A lone tyrosine stands out on this face of a Chloroflexota cytotoxin, set on a helix among aliphatic side chains, with lysines and acidic residues around them. The binder is a nanobody, numbered sequentially along its chain. All structures and binding outcomes here are computed, and none has been measured.

Target: MPIELTKRFIKQYARLPKAIQQKVDKALALLDTDFRHPGLRSHPIESAPGVIEAYVDRKYRMTFERHGDSLIMRNVDNHDDCLRQP

Starting nanobody: QVQLQESGGGLVQAGGSLRLSCTTSGFTDDIKLASWFRQAPGEEREFVGAIFMSPRIKDYADSVKGRFTISRDNAKNTFYLQMNSLKTEDTAVYYCAAAKSYRYLDEESYDYWGQGTQVTVSS

Co-folded model of the target and the binder:
């Protein structure tokens, strides 16, 4: 599915350590080809209807929403902060 | 094969405007973004701005925000850097670049580079 990045996502991405950015790059590529891929561990966020959280690694998460045939990337951060502001 | 060629550089007075072009060929579906960088003499190459292949997503270095605008013309395989309110510190060689990665601030993540075009802003 086509991925669209928001200014918020881009800003948060830029602050990540380079090693985490590389993992986000891989996760974004996987979302682009198969957003239901089990490695993403995608799940809805109860407190934010319509927002989906995906796995980056043990510490980091990213959030997106589906808009038509596109995925709109919202946030990427450590797990607690990503859940607090999805 | 992917190729990028800059044009439109030159000499301009401070406060003036200039538009750079980057003509592209051979772009594949795995190219995620295109960007402008610049390098002044004796300095490291620095990020100026990026446009993502996803529509309507752009970002700029703080030093050029509000003055520079990136745009793209898909019919001409060209993207542009419109530079307004130019300052002498904007003097540099300007490069266009393209990446298969979303790490748009990291110069080393760019896979393809043009040869550069000189912009000189006189006081």
């Amino acid at each position: 599915m086509p991925i669209e990045l928001t200014k918020r996502f881009i800003k948060q991405y830029a602050r990540l350590p380079k090693a985490i950015q590389q993992k986000v790059d891989k996760a974004l590529a996987l979302l682009d080809t198969d957003f239901r891929h089990p490695g993403l561990r995608s799940h809805p966020i109860e407190s934010a209807p319509g927002v989906i959280e995906a796995y980056v690694d043990r510490k980091y998460r990213m959030t997106f929403e589906r808009h038509g045939d596109s995925l709109i990337m919202r946030n990427v951060d450590n797990h607690d902060d990503c859940l607090r502001q999805p | 094969q992917v190729q990028l060629q800059e044009s439109g550089g030159g000499l301009v007075q401070a406060g003036g405007s200039l538009r750079l072009s980057c003509t592209t060929s051979g772009f594949t579906d795995d190219i995620k973004l295109a960007s402008w960088f610049r390098q002044a003499p004796g300095e490291e190459r620095e990020f100026v701005g990026a446009i993502f292949m996803s529509p309507r997503i752009k970002d700029y270095a703080d030093s050029v925000k509000g003055r520079f605008t990136i745009s793209r013309d898909n019919a001409k395989n060209t993207f542009y850097l419109q530079m307004n309110s130019l300052k002498t510190e904007d003097t540099a060689v300007y490069y266009c670049a393209a990446a298969k990665s979303y790490r748009y601030l990291d110069e080393e993540s760019y896979d393809y580079w043009g040869q550069g075009t000189q912009v000189t802003v006189s006081s």

That tyrosine is the target's Tyr13, which the nanobody initially meets with CDR3, while CDR2 lies against target Leu5 and Ile10. Each step makes its swaps in the reference, meaning the best design so far, and is compared with it.

Step 1, S54P with L105M, seems to diminish predicted affinity. In the reference, CDR2's Ser54 grazes target Ile3 and Glu4, and CDR3's Leu105 rests on target Ala14. The variant cannot be placed reliably. Proline may restrict the loop, or flexible methionine may fit less snugly.

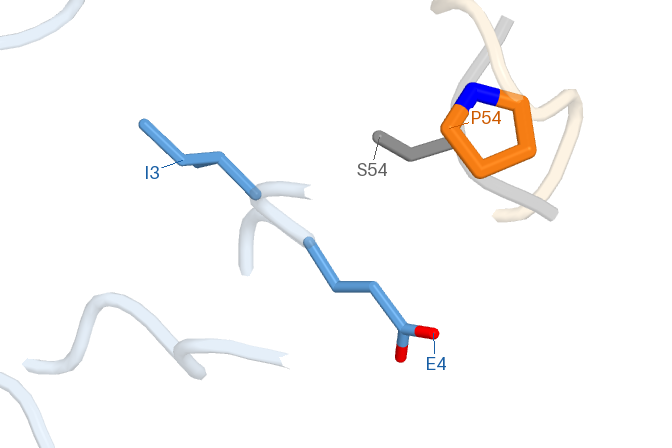
S54P beside target Ile3 and Glu4, with the old side chain gray, the new one orange and target residues blue. Here and below, any dashes link polar atoms that lie close in one sampled model; a bond that most other predictions lack is treated as absent in the text.

Step 2 is I57M with R103F, and the computed call is worse. CDR2's Ile57 covers target Leu5 and Ile10, while CDR3's Arg103 makes a backbone hydrogen bond to target Tyr13 and a salt bridge to Asp25. No dependable pose emerges, but phenylalanine cannot form that bridge and probably suits the target's nearby Gln21 and Gln22 poorly.

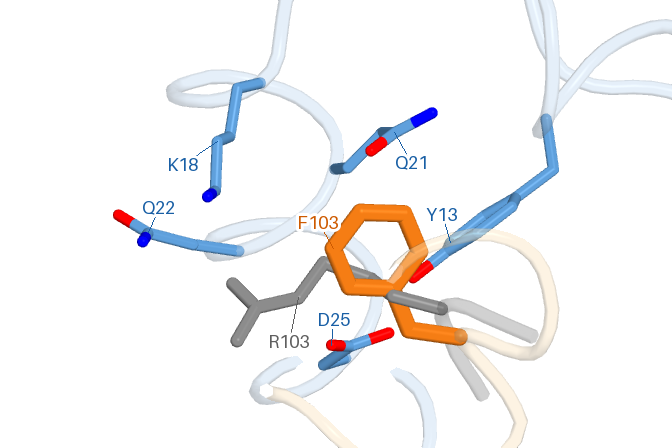
R103F among target Tyr13, Lys18, Gln21, Gln22 and Asp25.

For step 3, S101R, Y104V and L105F, the predicted outcome against the reference is a loss. In CDR3, Ser101 hydrogen-bonds to target Asp25, and Tyr104 and Leu105 lie on target Ile10 and Ala14. Arginine could in principle pair with the aspartate, but the new contacts are uncertain, and three size changes may be too much for the loop.

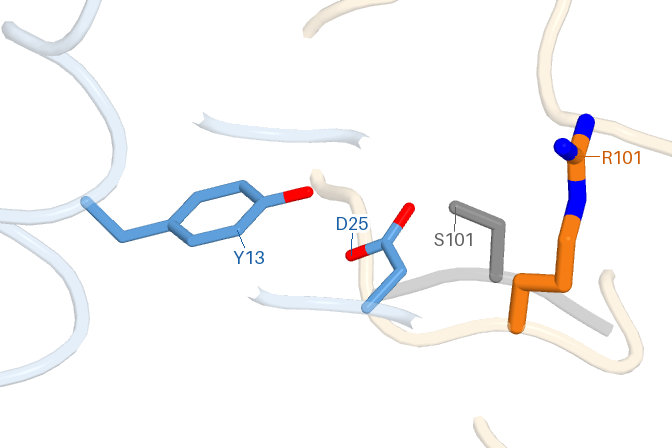
S101R laid onto the reference pose, near target Tyr13 and Asp25.

In step 4, Y102L, R103L and D106Q appear to weaken modelled binding. These CDR3 swaps remove an aromatic ring from target Leu5 and Leu28, along with the charges that pair with target Asp25 and Lys18. Any of those losses could matter, and the variant has no trustworthy pose to separate them.

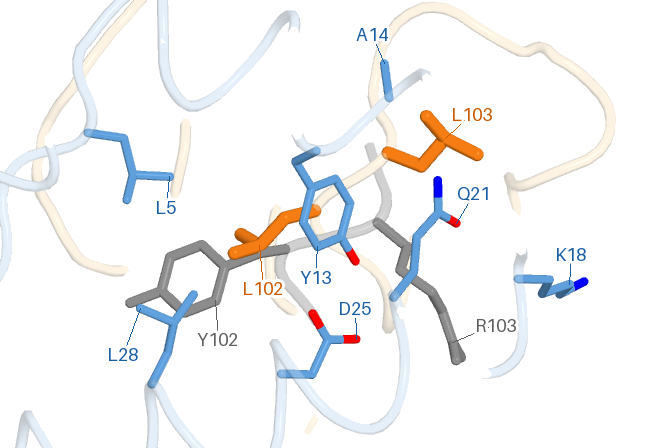
R103L and Y102L with target Leu5, Tyr13, Asp25 and Leu28.

Step 5 brings I57P and K58T to CDR2, and the predicted call is better. Pro57 keeps the contact with target Leu5 and Ile10, and Thr58, like the lysine before it, only brushes target Lys7. Binder Ser54 gains a backbone-to-backbone hydrogen bond with target Leu5, although binder Arg103 loses its bridge to target Asp25 and sits near the like-charged Lys18. Proline may steady the loop, or dropping a lysine may ease repulsion. Both swaps enter the reference.

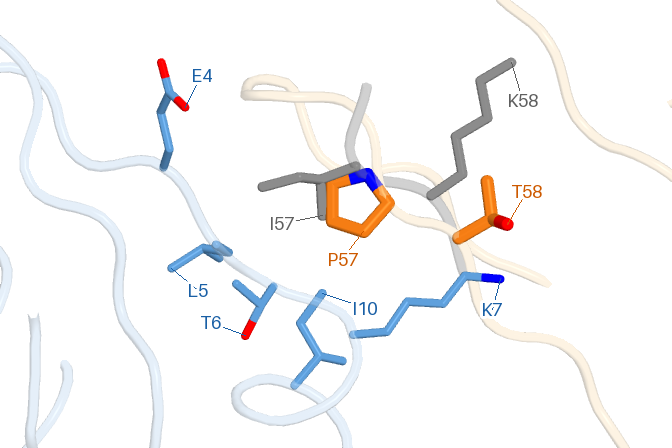
I57P and K58T beside target Leu5, Thr6, Lys7 and Ile10.

The modelled outcome for step 6, Y102K with D106S, is a large loss. The binder's Tyr102 now lies against target Leu5, Tyr13 and Leu28, and its Asp106 pairs with target Lys18. The variant finds no clear placement, plausibly because it puts a charge on a greasy patch while giving up a salt bridge.

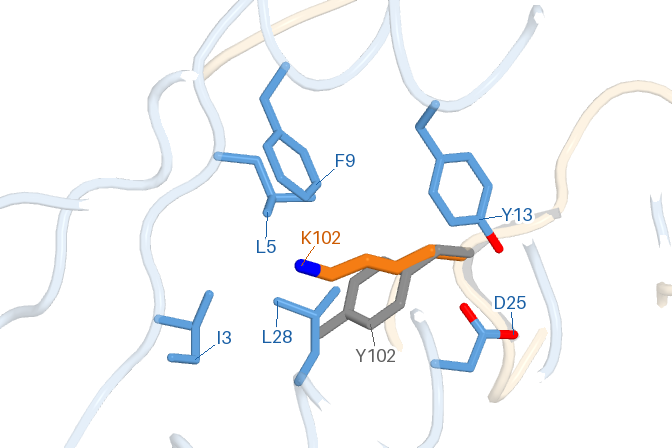
Y102K laid onto the reference pose, near target Leu5, Tyr13 and Leu28.

Step 7, Y102N with R103K, seems to cut predicted affinity sharply. The new contacts are unresolved, but asparagine is probably too small and polar to replace the ring. Lysine keeps the charge near target Lys18, yet lacks the flat guanidinium that may help arginine lie along target Tyr13 and Gln21.

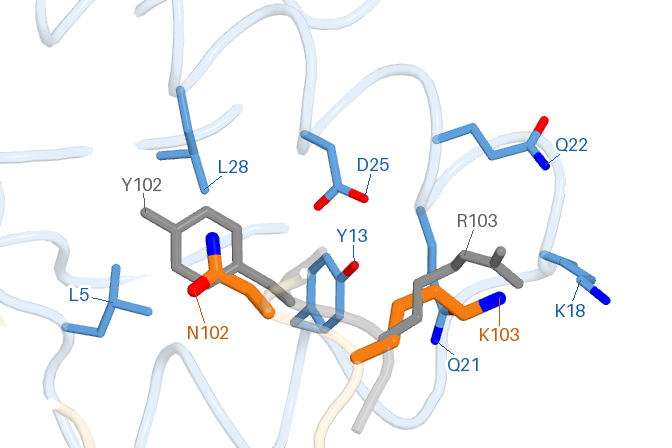
R103K and Y102N with target Tyr13, Lys18, Gln21 and Leu28.

Step 8 combines F52L, S54R and Y102D, and the computed call is far worse. In CDR2, Phe52 covers target Leu5 and Ile10, and Ser54 bonds to the target backbone at Ile3 and Leu5. No reliable complex results. Removing two rings from around target Leu5 is a likely cause, though a bulky arginine could also disturb the backbone pairing.

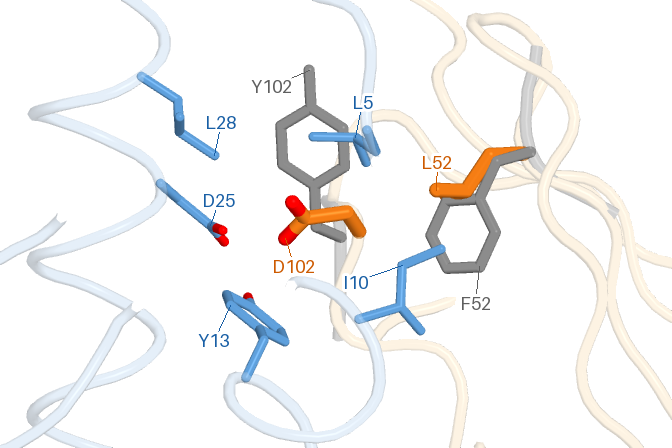
Y102D and F52L laid onto the reference pose, by target Leu5, Ile10, Tyr13 and Leu28.

For step 9, P57V with R103E, the predicted result is a heavy loss. Glutamate looks sensible, since binder Arg103 sits close to target Lys18, yet the variant's position is left uncertain. The shorter side chain may sacrifice packing on target Tyr13 and Gln21, and valine may not hold CDR2 over target Leu5 and Ile10 as proline does.

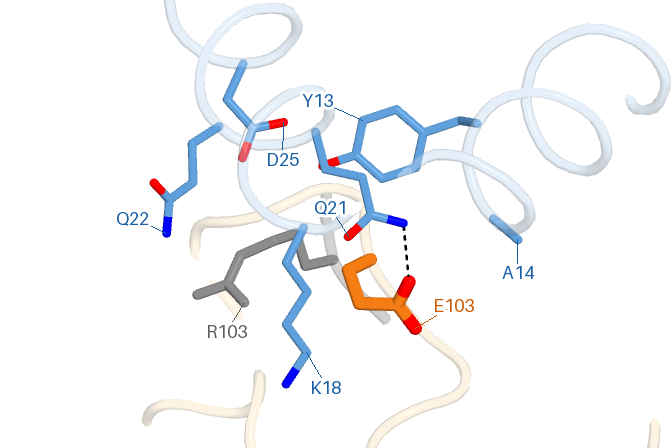
R103E among target Tyr13, Lys18, Gln21 and Asp25.

In step 10, D30S, S54N and S101G seem to enhance predicted affinity. Binder Asn54 keeps both hydrogen bonds to the target backbone and adds packing against Glu4. Binder Gly101 gives up the hydrogen bond to target Asp25, which suggests that bond is dispensable, and position 30 in CDR1 has no lasting contact before or after. The extra packing may help, but no swap is tested alone. All three carry forward.

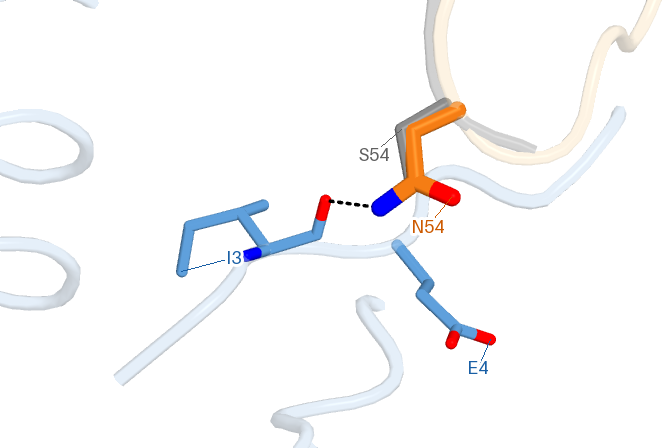
S54N beside target Ile3 and Glu4.

Step 11 is P55R with D59S, and the modelled call is much worse. In CDR2, Pro55 rests on target Glu4 and Leu5, and Asp59 forms a salt bridge with target Lys11. The variant has no settled pose. Losing that bridge while making the binder more positive could be costly against a lysine-rich helix.

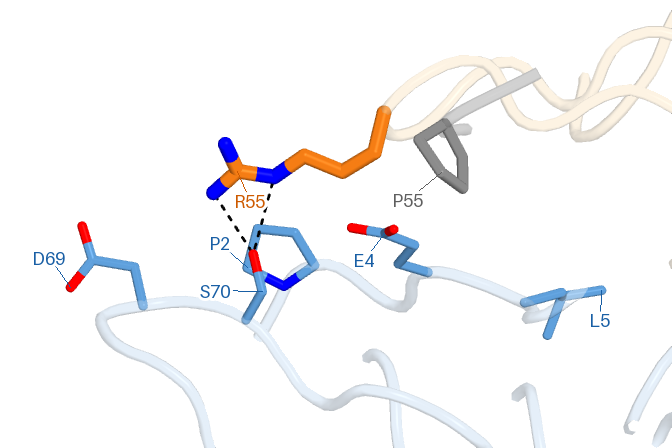
P55R near target Pro2, Glu4 and Leu5.

The computed outcome for step 12, F52I with P57A, is a steep loss. Both original binder residues press against target Leu5 and Ile10. Their replacements are still nonpolar but give no convincing placement, so size and shape probably count here as well as hydrophobicity.

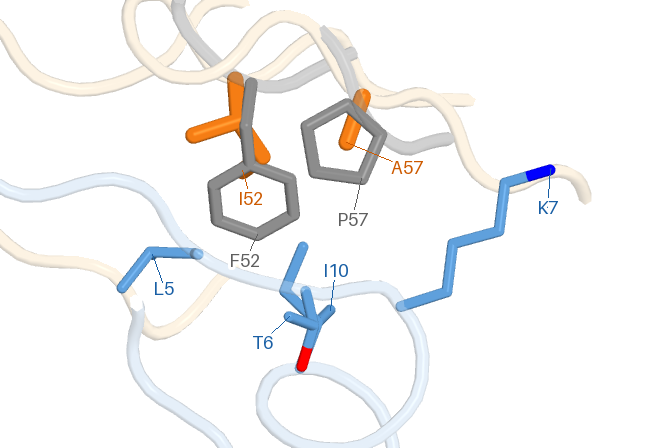
P57A and F52I with target Leu5, Thr6, Lys7 and Ile10.

Step 13, Y102L with R103Y, appears to reduce modelled affinity greatly. Leucine may not span target Leu5, Tyr13 and Leu28 as the binder's tyrosine does, and a rigid ring may not follow arginine's path along target Tyr13 and Gln21. Without a firm pose, both remain inferences.

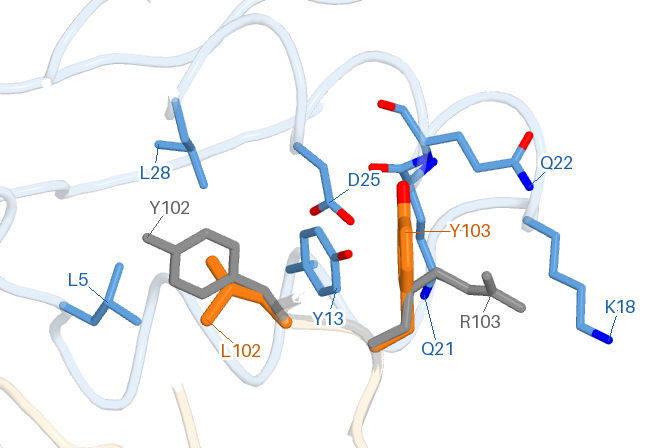
R103Y and Y102L laid onto the reference pose, by target Leu5, Tyr13, Gln21 and Leu28.

Step 14 makes G101R, Y102G and Y104G, and the predicted call is far worse. CDR3 loses both the ring that reaches target Leu28 and the one covering target Ile10 and Ala14. The complex is poorly defined, as might be expected from so much lost surface, and an arginine near target Asp25 does not rescue it.

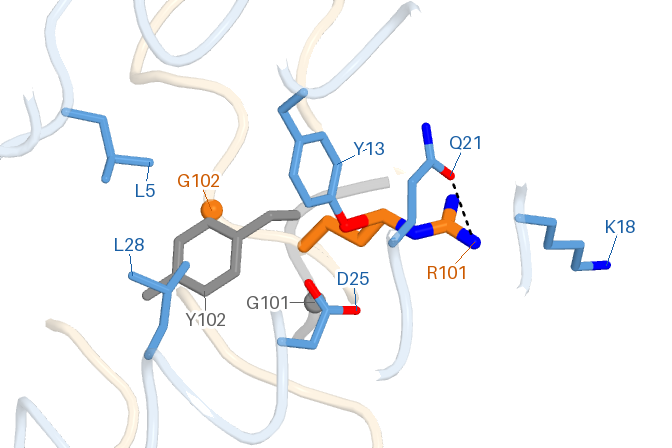
Y102G and G101R with target Leu5, Tyr13, Asp25 and Leu28.

For step 15, F52V with R103A, the expected effect on binding is a large loss. The new arrangement is uncertain, but both side chains shrink, presumably withdrawing CDR2 packing from target Leu5 and Ile10 and CDR3 packing from target Tyr13 and Gln21.

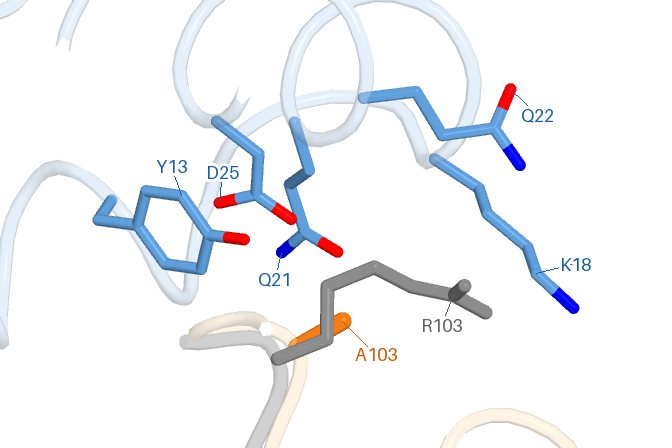
R103A among target Tyr13, Lys18, Gln21 and Asp25.

In step 16, L33V and P55G seem to improve computed affinity. Position 33 in CDR1 makes no persistent contact either way, and binder Gly55 only skims target Glu4 and Leu5, where proline packed. Binder Asp59 gains packing on target Lys11, while binder Asn54 loses its packing on target Glu4. These contacts do not readily explain the gain, though glycine might let the turn relax. Both swaps join the reference.

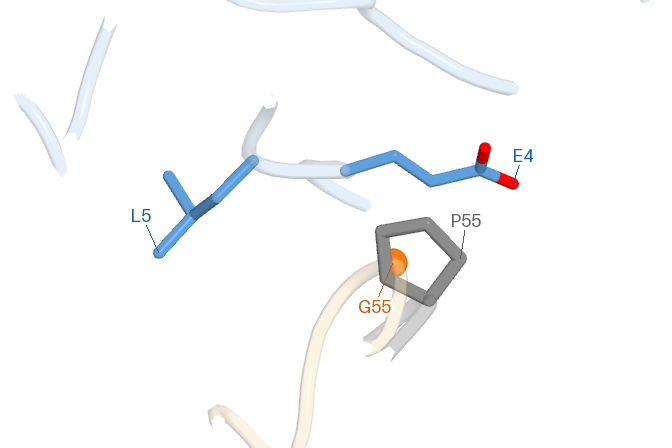
P55G beside target Glu4 and Leu5.

Step 17 is T58A with Y102N, and the computed call is much worse. Binder Thr58 has only glancing contact with target Lys7 and Ile10, whereas binder Tyr102 engages target Leu5, Tyr13, Asp25 and Leu28. The variant cannot be positioned with confidence, and the lost ring is the likelier cause.

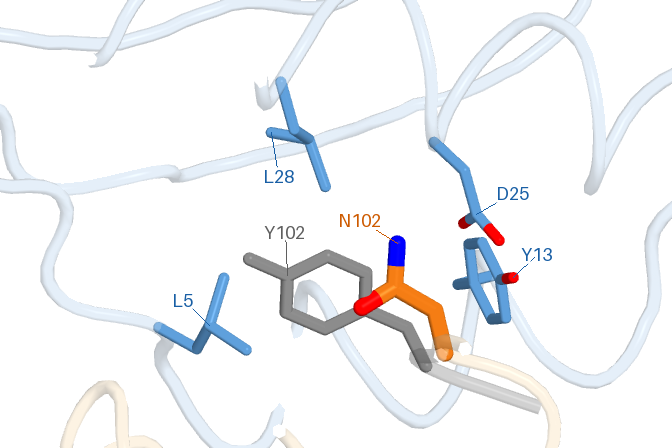
Y102N laid onto the reference pose, by target Leu5, Tyr13, Asp25 and Leu28.

The predicted outcome for step 18, M53L, N54D and P57V, is a major loss. In CDR2, position 53 has no steady contact in either form. Asp54 keeps the backbone pairing with target Leu5 and packs against Ile3 and Leu5, but loses the hydrogen bond to the Ile3 backbone, perhaps because a carboxylate cannot donate one. Binder Val57 touches target Lys7 in place of Ile10, and binder Asp59 stops packing on target Lys11. A new backbone hydrogen bond from binder Tyr102 to target Asp25 apparently does not compensate.

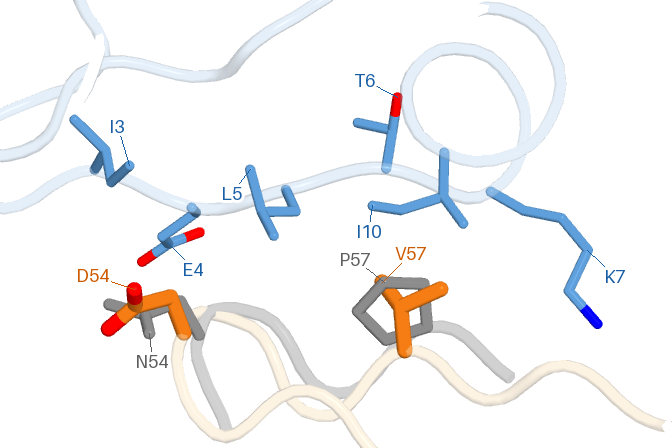
P57V and N54D with target Ile3, Leu5, Lys7 and Ile10.

The best design overall is the reference from step 16, which carries D30S, L33V, S54N, P55G, I57P, K58T and S101G and is predicted to bind far better than the start.

Final nanobody: QVQLQESGGGLVQAGGSLRLSCTTSGFTDSIKVASWFRQAPGEEREFVGAIFMNGRPTDYADSVKGRFTISRDNAKNTFYLQMNSLKTEDTAVYYCAAAKGYRYLDEESYDYWGQGTQVTVSS

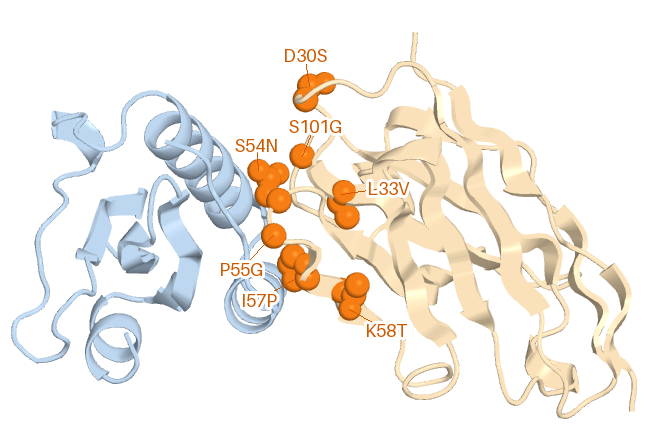
The whole final complex, with the target pale blue, the binder pale orange and side chains that differ from the start as orange spheres.

The predictions favor a binder that covers the target's nonpolar patch with rings. In CDR2, that means Phe52 and Pro57 over target Leu5 and Ile10. In CDR3, it means Tyr102 across target Leu5, Tyr13 and Leu28, and Tyr104 on target Ile10 and Ala14. Binder position 54 appears to suit a small, neutral hydrogen-bond donor facing the target backbone at Ile3. Binder Arg103, which bonds to target Tyr13 and Gln21, seems worth keeping despite its closeness to Lys18.

Around the edge, the favored design meets target lysines with acids, using Asp59 for Lys11 and both Asp106 and Glu108 for Lys18. Glycine is accommodated at binder positions 55 and 101. The changes to avoid are shrinking or charging the aromatic positions, replacing Pro57 or Arg103, and removing those acids, bearing in mind that each was modelled only alongside other swaps.